The target is Protein yippee-like, from Euteleostomi: MVKMTKSKTFQAYLPNCHRTYSCVHCRAHLANHDELISKSFQGSQGRAYLFNSVVNVGCGPAEERVLLTGLHAVADIYCENCKTTLGWKYEHAFESSQKYKEGKFIIELAHMIKDNGWE

The starting design is an 85-residue helical minibinder: GYLYRIKRMLYEHISDLRLMADYLAEFADPRDIRIVRRKLDEAESKLERIDVDRMEERRIMRLYRVINNELYEILSMLREIHRRQ

The two are predicted to dock like this:
Amino acid sequence: MVKMTKSKTFQAYLPNCHRTYSCVHCRAHLANHDELISKSFQGSQGRAYLFNSVVNVGCGPAEERVLLTGLHAVADIYCENCKTTLGWKYEHAFESSQKYKEGKFIIELAHMIKDNGWE
Amino acid sequence: GYLYRIKRMLYEHISDLRLMADYLAEFADPRDIRIVRRKLDEAESKLERIDVDRMEERRIMRLYRVINNELYEILSMLREIHRRQ
């Protein structure tokens, strides 16, 4: 069933003059291109981007995960508006050499579209 | 199944190492980073070519082991690069 919707109210909107990534499902703004740190991620679900900050993104519980680089606390993230899964967030790095990851968000490209300001 | 879970885990390891390489690229010798990135690309290519649905399990597990060993070698390289900073 498809509903006509602009009806969903987003929690936050990004400035209209910036290149914006939005949720592919509900078009909620997710991130400003200016916050993009890296396009170098490749997962089994396709490419993913690393952002310094995001909007309209909720976090699940942080769980400890042992990566090759050491112990981390990682949380799944989802679109706050439509609840679709987006990727993950590095909540904490237990090794001091890995603290550069803290607070960073990984969003899989399959869950985003380029929405505003890309011309 | 468990073969898909291992494949996902190896992709996560590759992403983790790429993040470290990208961080170090801000101040490390670009020649060292280029070598690391090439090795990561090669490992990822090997992983991408593994067809869990069509290949024999024993062959898949051997390839996973090879890739895993390569990722530890890359981690060792990245730790050495970091130490020199």
């Amino acid at each position: 069933m498809v509903k006509m919707t602009k009806s969903k109210t987003f929690q936050a909107y990004l400035p209209n003059c910036h290149r914006t990534y939005s949720c592919v499902h509900c078009r909620a703004h997710l991130a400003n291109h200016d916050e993009l740190i890296s396009k170098s991620f490749q997962g089994s679900q396709g490419r993913a981007y690393l952002f310094n900050s995001v909007v309209n993104v909720g976090c699940g519980p942080a769980e400890e995960r042992v990566l090759l680089t050491g112990l981390h606390a990682v949380a799944d993230i989802y679109c706050e508006n439509c609840k679709t899964t987006l990727g993950w967030k590095y909540e904490h790095a237990f090794e001091s050499s890995q603290k550069y990851k803290e607070g960073k968000f990984i969003i899989e490209l399959a869950h985003m579209i380029k929405d505003n300001g890309w011309e | 199944g468990y073969l898909y879970r291992i494949k996902r885990m190896l992709y996560e390891h590759i992403s983790d190492l790429r993040l470290m390489a990208d961080y170090l690229a801000e101040f490390a010798d670009p020649r060292d980073i280029r070598i690391v990135r090439r090795k990561l690309d090669e490992a990822e290519s090997k992983l991408e070519r593994i067809d869990v649905d069509r290949m024999e399990e024993r062959r898949i597990m051997r390839l996973y082991r090879v890739i895993n060993n390569e990722l530890y070698e890359i981690l060792s390289m990245l730790r050495e690069i970091h130490r020199r900073q």

The binder's first helix lies across a target surface of strands and loops, with Phe41, Leu50, Tyr90, Tyr100 and Lys101 forming a largely nonpolar patch. Flanking it are the target's Ser40 to Ser44 stretch and its Leu67 to Thr69 loop, which the binder's third helix also reaches. All structures and binding outcomes here are computed, not measured.

## His13Glu

With His13Glu in place, the binder is predicted to bind the target more tightly. On the first helix, histidine rests against target Leu68, while glutamate also reaches Leu67 and hydrogen bonds to the Leu68 backbone. That bond plausibly anchors the loop, even as binder Asp16 and Leu17 lose some contact with it. This variant becomes the parent sequence, the best design so far, on which further changes are made.

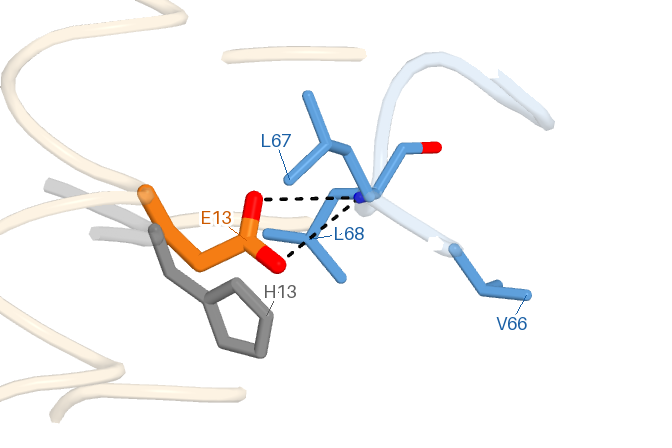
His13Glu beside target Val66, Leu67 and Leu68, with the old side chain gray, the new one orange and target residues blue. The close-ups each come from a single predicted structure, whose polar contacts are dashed; the text follows the consensus of the predictions, so the two can differ.

## Leu17Asn and Leu19Glu

Against the target, the Leu17Asn and Leu19Glu form is predicted to perform far worse than the parent sequence. No reliable bound structure emerges. In the parent, binder Leu17 only grazes target Thr69, but Leu19 nestles among target Phe41, Tyr90, Tyr100 and Lys101. Burying a charge there is the likelier problem, though the changes are not tested separately.

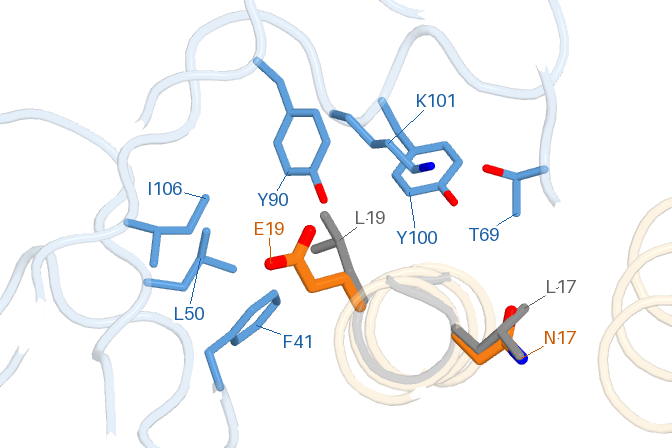
Leu19Glu and Leu17Asn laid onto the earlier design's pose, near target Phe41, Thr69, Tyr90, Tyr100 and Lys101.

## Ser15Glu

Here is the call for Ser15Glu: predicted binding is sharply down. Binder Ser15 sits against target Phe41 and hydrogen bonds to the Gln42 backbone, whereas the glutamate variant cannot be placed with confidence. The longer, charged side chain probably has no room so close to the strand.

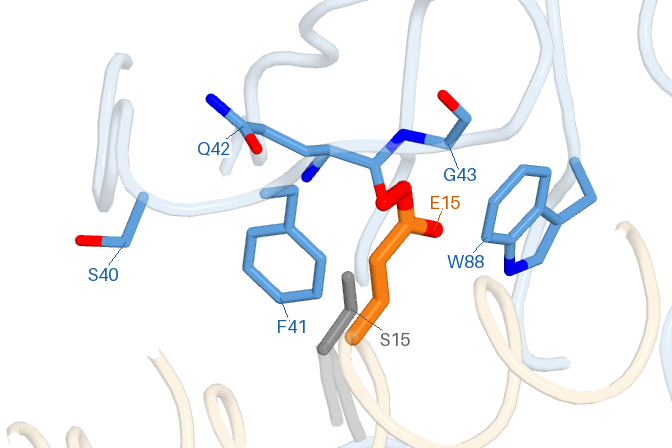
Ser15Glu beside target Ser40, Phe41, Gln42, Gly43 and Trp88.

## Glu12Val and Met20Tyr

Once Glu12Val and Met20Tyr are made, the binder is expected to hold the target more tightly. Binder position 12 trades a salt bridge with target Arg65 for nonpolar contact with Trp88. Tyrosine at 20 keeps methionine's contact with target Tyr100, now offering an aromatic ring.

Elsewhere, binder Glu44 gains a hydrogen bond to target Gln42, and binder Leu75 meets target Thr69. Better packing may explain the gain, but neither change can claim it alone. Both join the parent sequence.

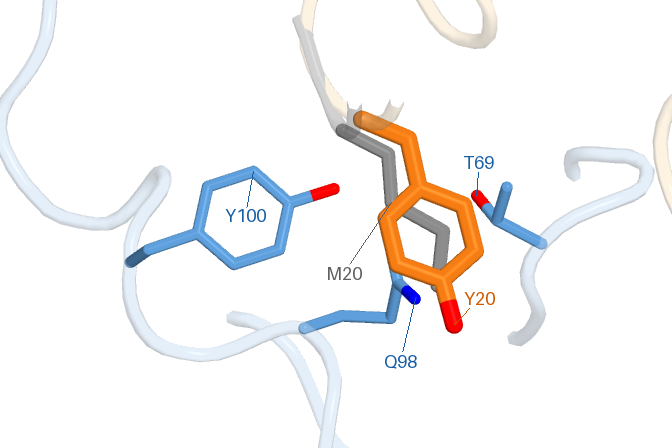
Met20Tyr with target Thr69, Gln98 and Tyr100.

## Tyr20Ile and Tyr72Ile

The Tyr20Ile and Tyr72Ile form is predicted to perform far worse than the parent sequence. Binder Tyr20 normally leans on target Tyr100, and Tyr72, on the third helix, on target Leu68. The variant has no dependable bound arrangement. Shorter, branched isoleucines may fail to span these gaps, though either change could be responsible.

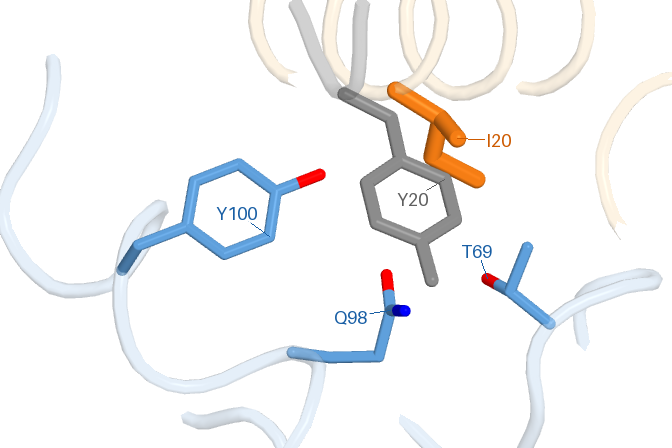
Tyr20Ile with target Thr69, Gln98 and Tyr100.

## Arg8Leu and Tyr11Gln

For Arg8Leu with Tyr11Gln, predicted binding is about flat. Binder Leu8 only brushes target Ser44, where arginine makes fuller contact, and Gln11 keeps tyrosine's contact with target Gln42. Binder Ser15 gains a hydrogen bond to the target's Ser40 backbone, while other contacts drop away, including binder Val12 with target Trp88. Neither original side chain seems essential, and the parent sequence stays.

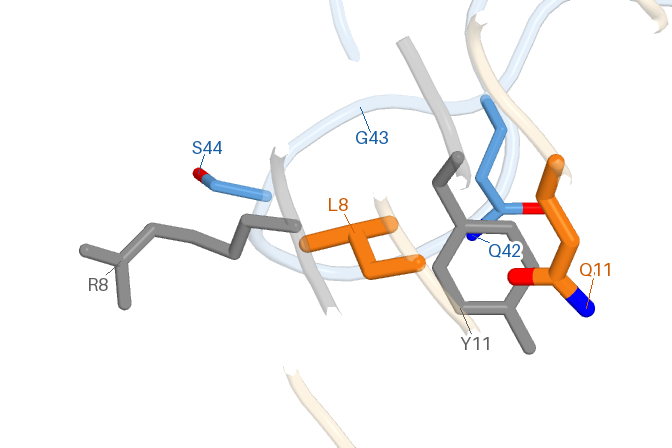
Tyr11Gln and Arg8Leu beside target Gln42, Gly43 and Ser44.

## Asp16Glu and Glu44Lys

With Asp16Glu and Glu44Lys, the binder is predicted to bind about as before. The longer acid at 16 keeps the salt bridge to target Lys101 and the hydrogen bond to Tyr90, but loses the bond to Thr69. On the binder's second helix, Lys44 hydrogen bonds to target Gln42 just as glutamate does, since an amide can partner either. These preserved roles may explain the tie, and neither change is kept.

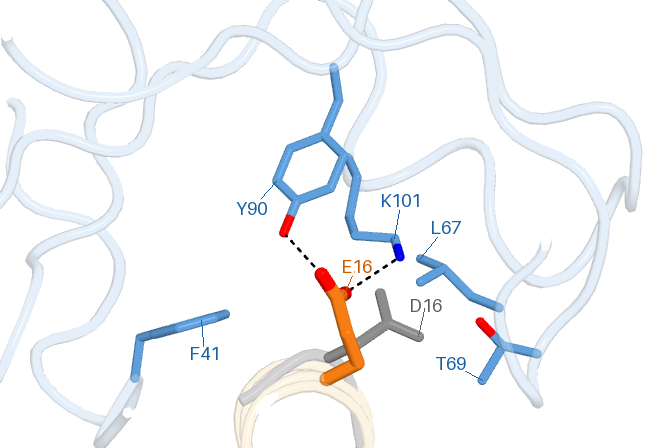
Asp16Glu among target Phe41, Leu67, Thr69, Tyr90 and Lys101.

## Tyr11Thr and Glu13Val

Against the target, the Tyr11Thr and Glu13Val form is computed to do far worse than the parent sequence. Binder Thr11 still touches target Gln42. Val13 touches target Leu68 but loses Leu67, and its side chain cannot make the backbone hydrogen bond. Binder Asp16 and Leu19 also let go of target Tyr90. The missing loop bond is a plausible cause, although Thr11 may contribute.

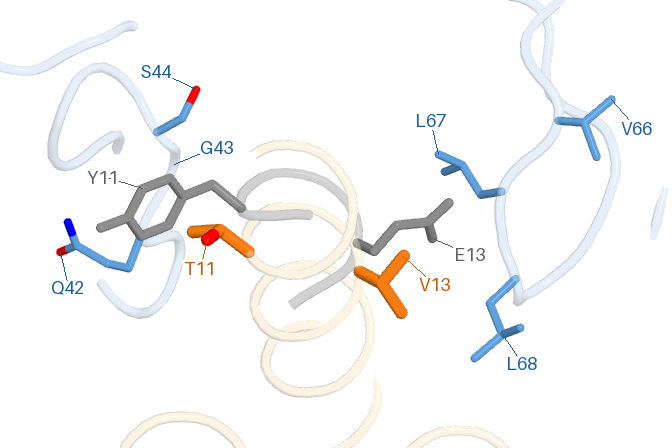
Glu13Val and Tyr11Thr with target Gln42, Ser44, Leu67 and Leu68.

## Leu19Gln and Arg79Lys

The call for Leu19Gln with Arg79Lys is that predicted binding is down. Binder Gln19 stays against target Phe41, Leu50 and Tyr100 but loses Tyr90 and Lys101. On the third helix, Arg79 only skims target Leu68 and Thr69, and lysine makes no lasting contact. A polar amide in leucine's greasy seat looks like the larger cost.

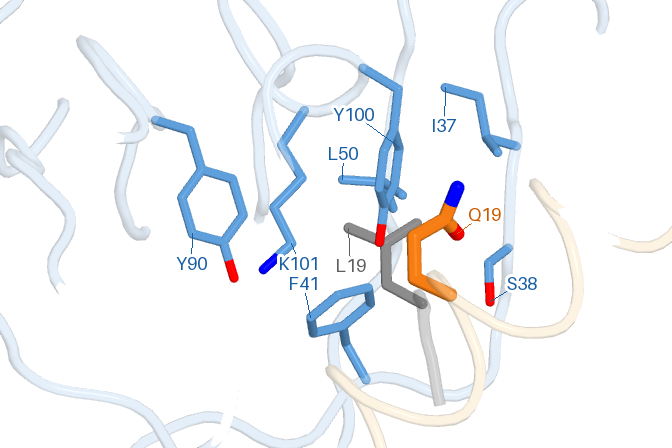
Leu19Gln among target Phe41, Leu50, Tyr90, Tyr100 and Lys101.

## Arg8Phe and Glu13Ser

Once Arg8Phe and Glu13Ser are in, the binder is predicted to bind more loosely. Binder Phe8 preserves the contact with target Ser44. Ser13, however, hardly reaches target Leu68 and loses both the backbone bond and the Leu67 contact. This suggests that position 13 needs length as well as polarity.

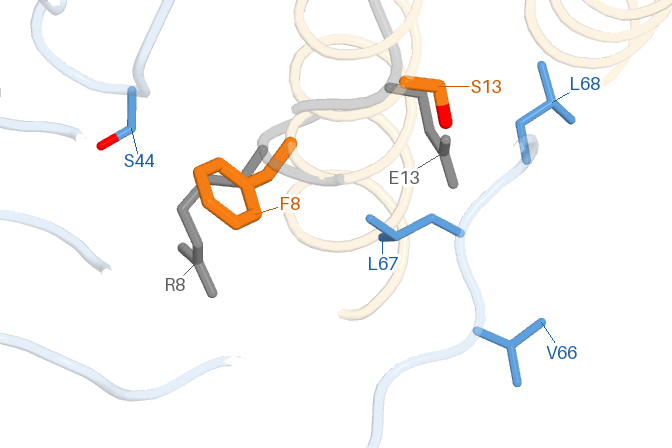
Glu13Ser and Arg8Phe with target Ser44, Val66, Leu67 and Leu68.

## Leu19Glu and Leu75Gln

The Leu19Glu and Leu75Gln form is expected to perform far worse than the parent sequence. It yields no trustworthy complex. Both changes make a nonpolar contact residue polar: binder Leu19 faces the patch around target Phe41, and Leu75 lies against target Leu68 and Thr69. Glu19 again accompanies a collapse, which points to the buried charge without clearing Gln75.

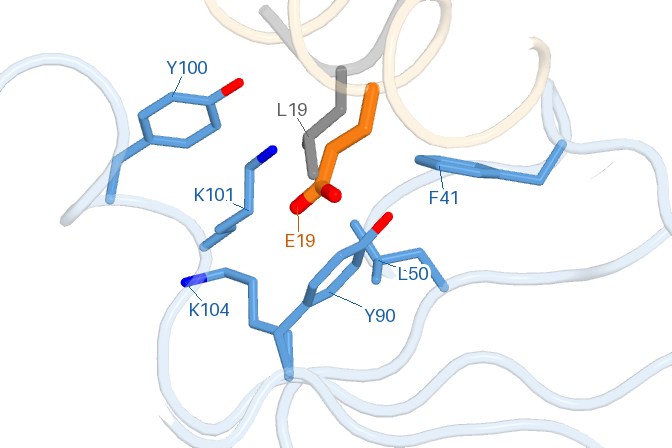
Leu19Glu among target Phe41, Leu50, Tyr90, Tyr100, Lys101 and Lys104.

## Tyr11Arg and Glu13Met

Here is the call for Tyr11Arg with Glu13Met: predicted binding is down. Binder Arg11 keeps only a glancing contact with target Gln42. Met13 reaches target Leu68 but gives up Leu67 and the backbone hydrogen bond. Binder Asp16 gains contact with target Thr69 while losing its bond to Tyr90. Length alone seems insufficient at 13, though Arg11 may share the cost.

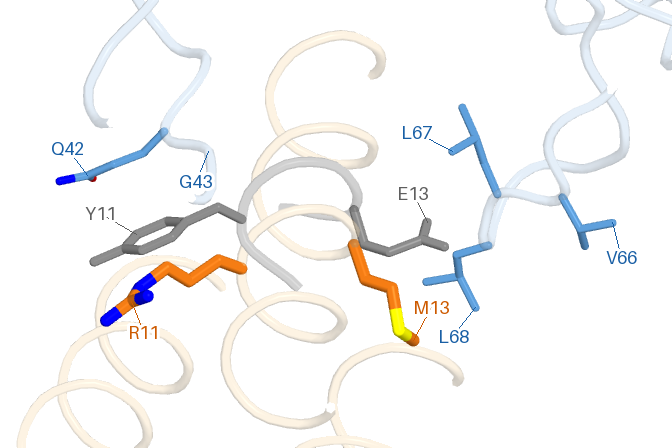
Glu13Met and Tyr11Arg with target Gln42, Gly43, Leu67 and Leu68.

## Arg8Ile and Glu13Gln

With Arg8Ile and Glu13Gln, the binder is modelled to bind much as before. Binder Ile8 maintains contact with target Ser44, and Gln13 reproduces glutamate's contacts with target Leu67 and Leu68, backbone bond included. Glutamine has similar reach and an oxygen that accepts hydrogen bonds, so the bond appears to matter more than the charge. The parent sequence is unchanged.

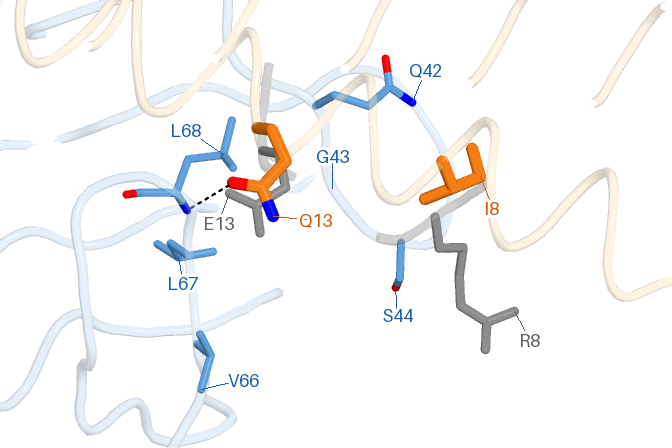
Glu13Gln and Arg8Ile with target Gln42, Ser44, Leu67 and Leu68.

## Arg8Tyr

Against the target, the Arg8Tyr form is predicted to perform on a par with the parent sequence. The ring keeps arginine's contact with target Ser44 and adds Gly43. Extra contact at this edge apparently buys little, and the change is not carried forward.

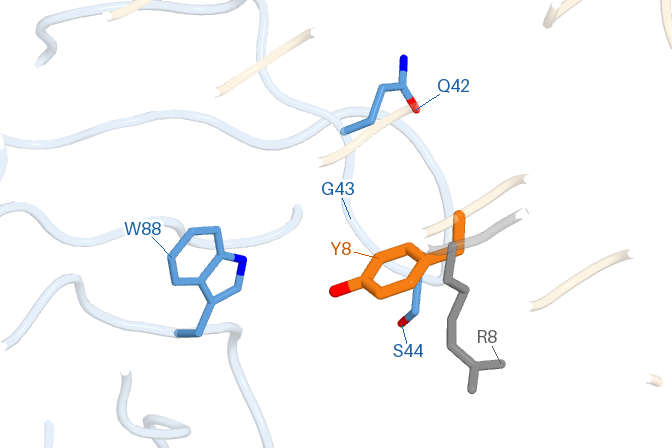
Arg8Tyr beside target Gln42, Gly43, Ser44 and Trp88.

## Ser15Thr and Glu44Arg

For Ser15Thr with Glu44Arg, predicted binding is down. Binder Thr15 keeps target Phe41 and adds Trp88, but loses serine's hydrogen bond to the Gln42 backbone. Binder Arg44 still bonds to target Gln42, now through that residue's backbone. Threonine's extra methyl may push its hydroxyl out of position, fitting the idea of a cramped site, although Arg44 cannot be ruled out.

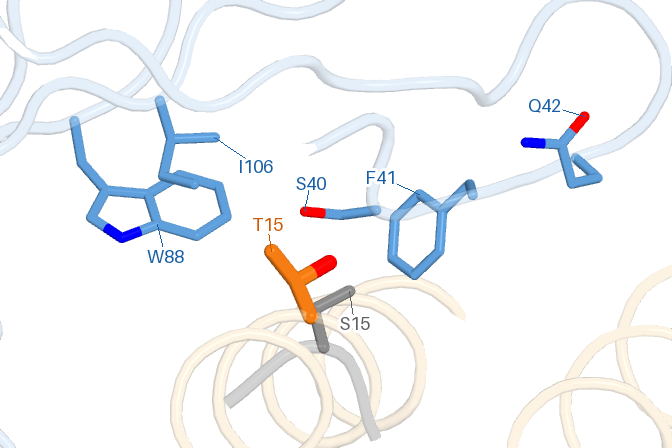
Ser15Thr among target Ser40, Phe41, Gln42, Trp88 and Ile106.

## Tyr11Trp and Glu13Ile

Once Tyr11Trp and Glu13Ile are made, the binder is predicted to bind far more loosely. Binder Trp11 retains contact with target Gln42, while Ile13 touches target Leu68 without the backbone bond or the Leu67 contact. Binder Val12 and Leu19 lose target Trp88 and Tyr90, respectively. As with valine, a branched nonpolar residue seems poorly suited to 13, but both variants also alter position 11.

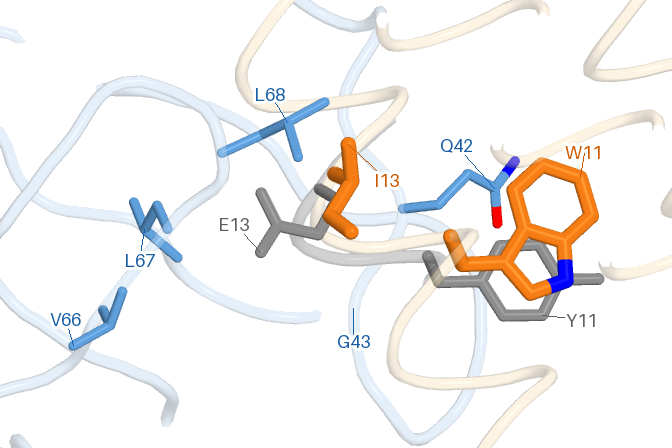
Glu13Ile and Tyr11Trp with target Gln42, Gly43, Leu67 and Leu68.

## Arg8Gly and Leu75Ala

The Arg8Gly and Leu75Ala form is predicted to perform better than the parent sequence. Binder Gly8 has only faint contact with target Gly43 and Ser44, and Ala75 keeps target Leu68 but loses Thr69. Binder Arg79 gains a hydrogen bond to the target's Leu68 backbone, while binder Leu71 leaves Leu68 and binder Glu44 loses its bond to target Gln42.

A smaller residue at 75 may let Arg79 approach the loop, but the contacts do not settle which change helps. Both are kept.

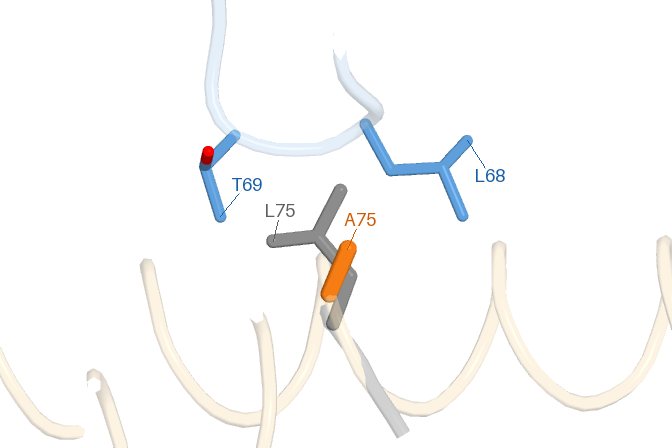
Leu75Ala beside target Leu68 and Thr69.

## What this target wants

The best design overall carries Arg8Gly, Glu12Val, His13Glu, Met20Tyr and Leu75Ala: GYLYRIKGMLYVEISDLRLYADYLAEFADPRDIRIVRRKLDEAESKLERIDVDRMEERRIMRLYRVINNELYEIASMLREIHRRQ

It is predicted to bind far better than the starting design, with a confidently modelled interface.

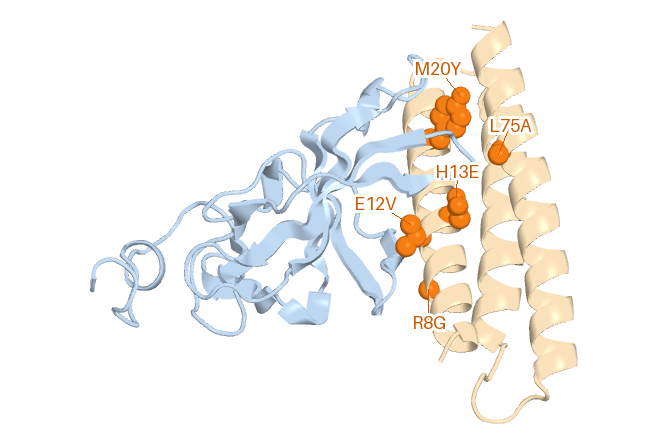
The whole final complex, with the target pale blue, the binder pale orange and side chains that differ from the start as orange spheres.

The predictions favor a first helix that combines nonpolar packing with hydrogen bonds to the target's backbone. At binder position 13, that means glutamate or glutamine reaching the backbone of target Leu68. At 15, it means a small serine bonding to the backbone of target Gln42, and at 19, a leucine filling the patch around target Phe41 and Tyr100. Either acid at 16 maintains the salt bridge to target Lys101.

Evidence from paired changes also favors binder Val12 against target Trp88, and tyrosines at 20 and 72 against target Tyr100 and Leu68. Alanine at 75, which arrives together with glycine at 8, suits a third helix whose Arg79 bonds to the target loop. Binder position 8 accepts varied side chains, and 11 appears to tolerate glutamine.

The predictions argue against polar or charged residues at binder position 19, larger side chains at 15, short or nonpolar ones at 13, and replacing both Tyr20 and Tyr72 with isoleucine.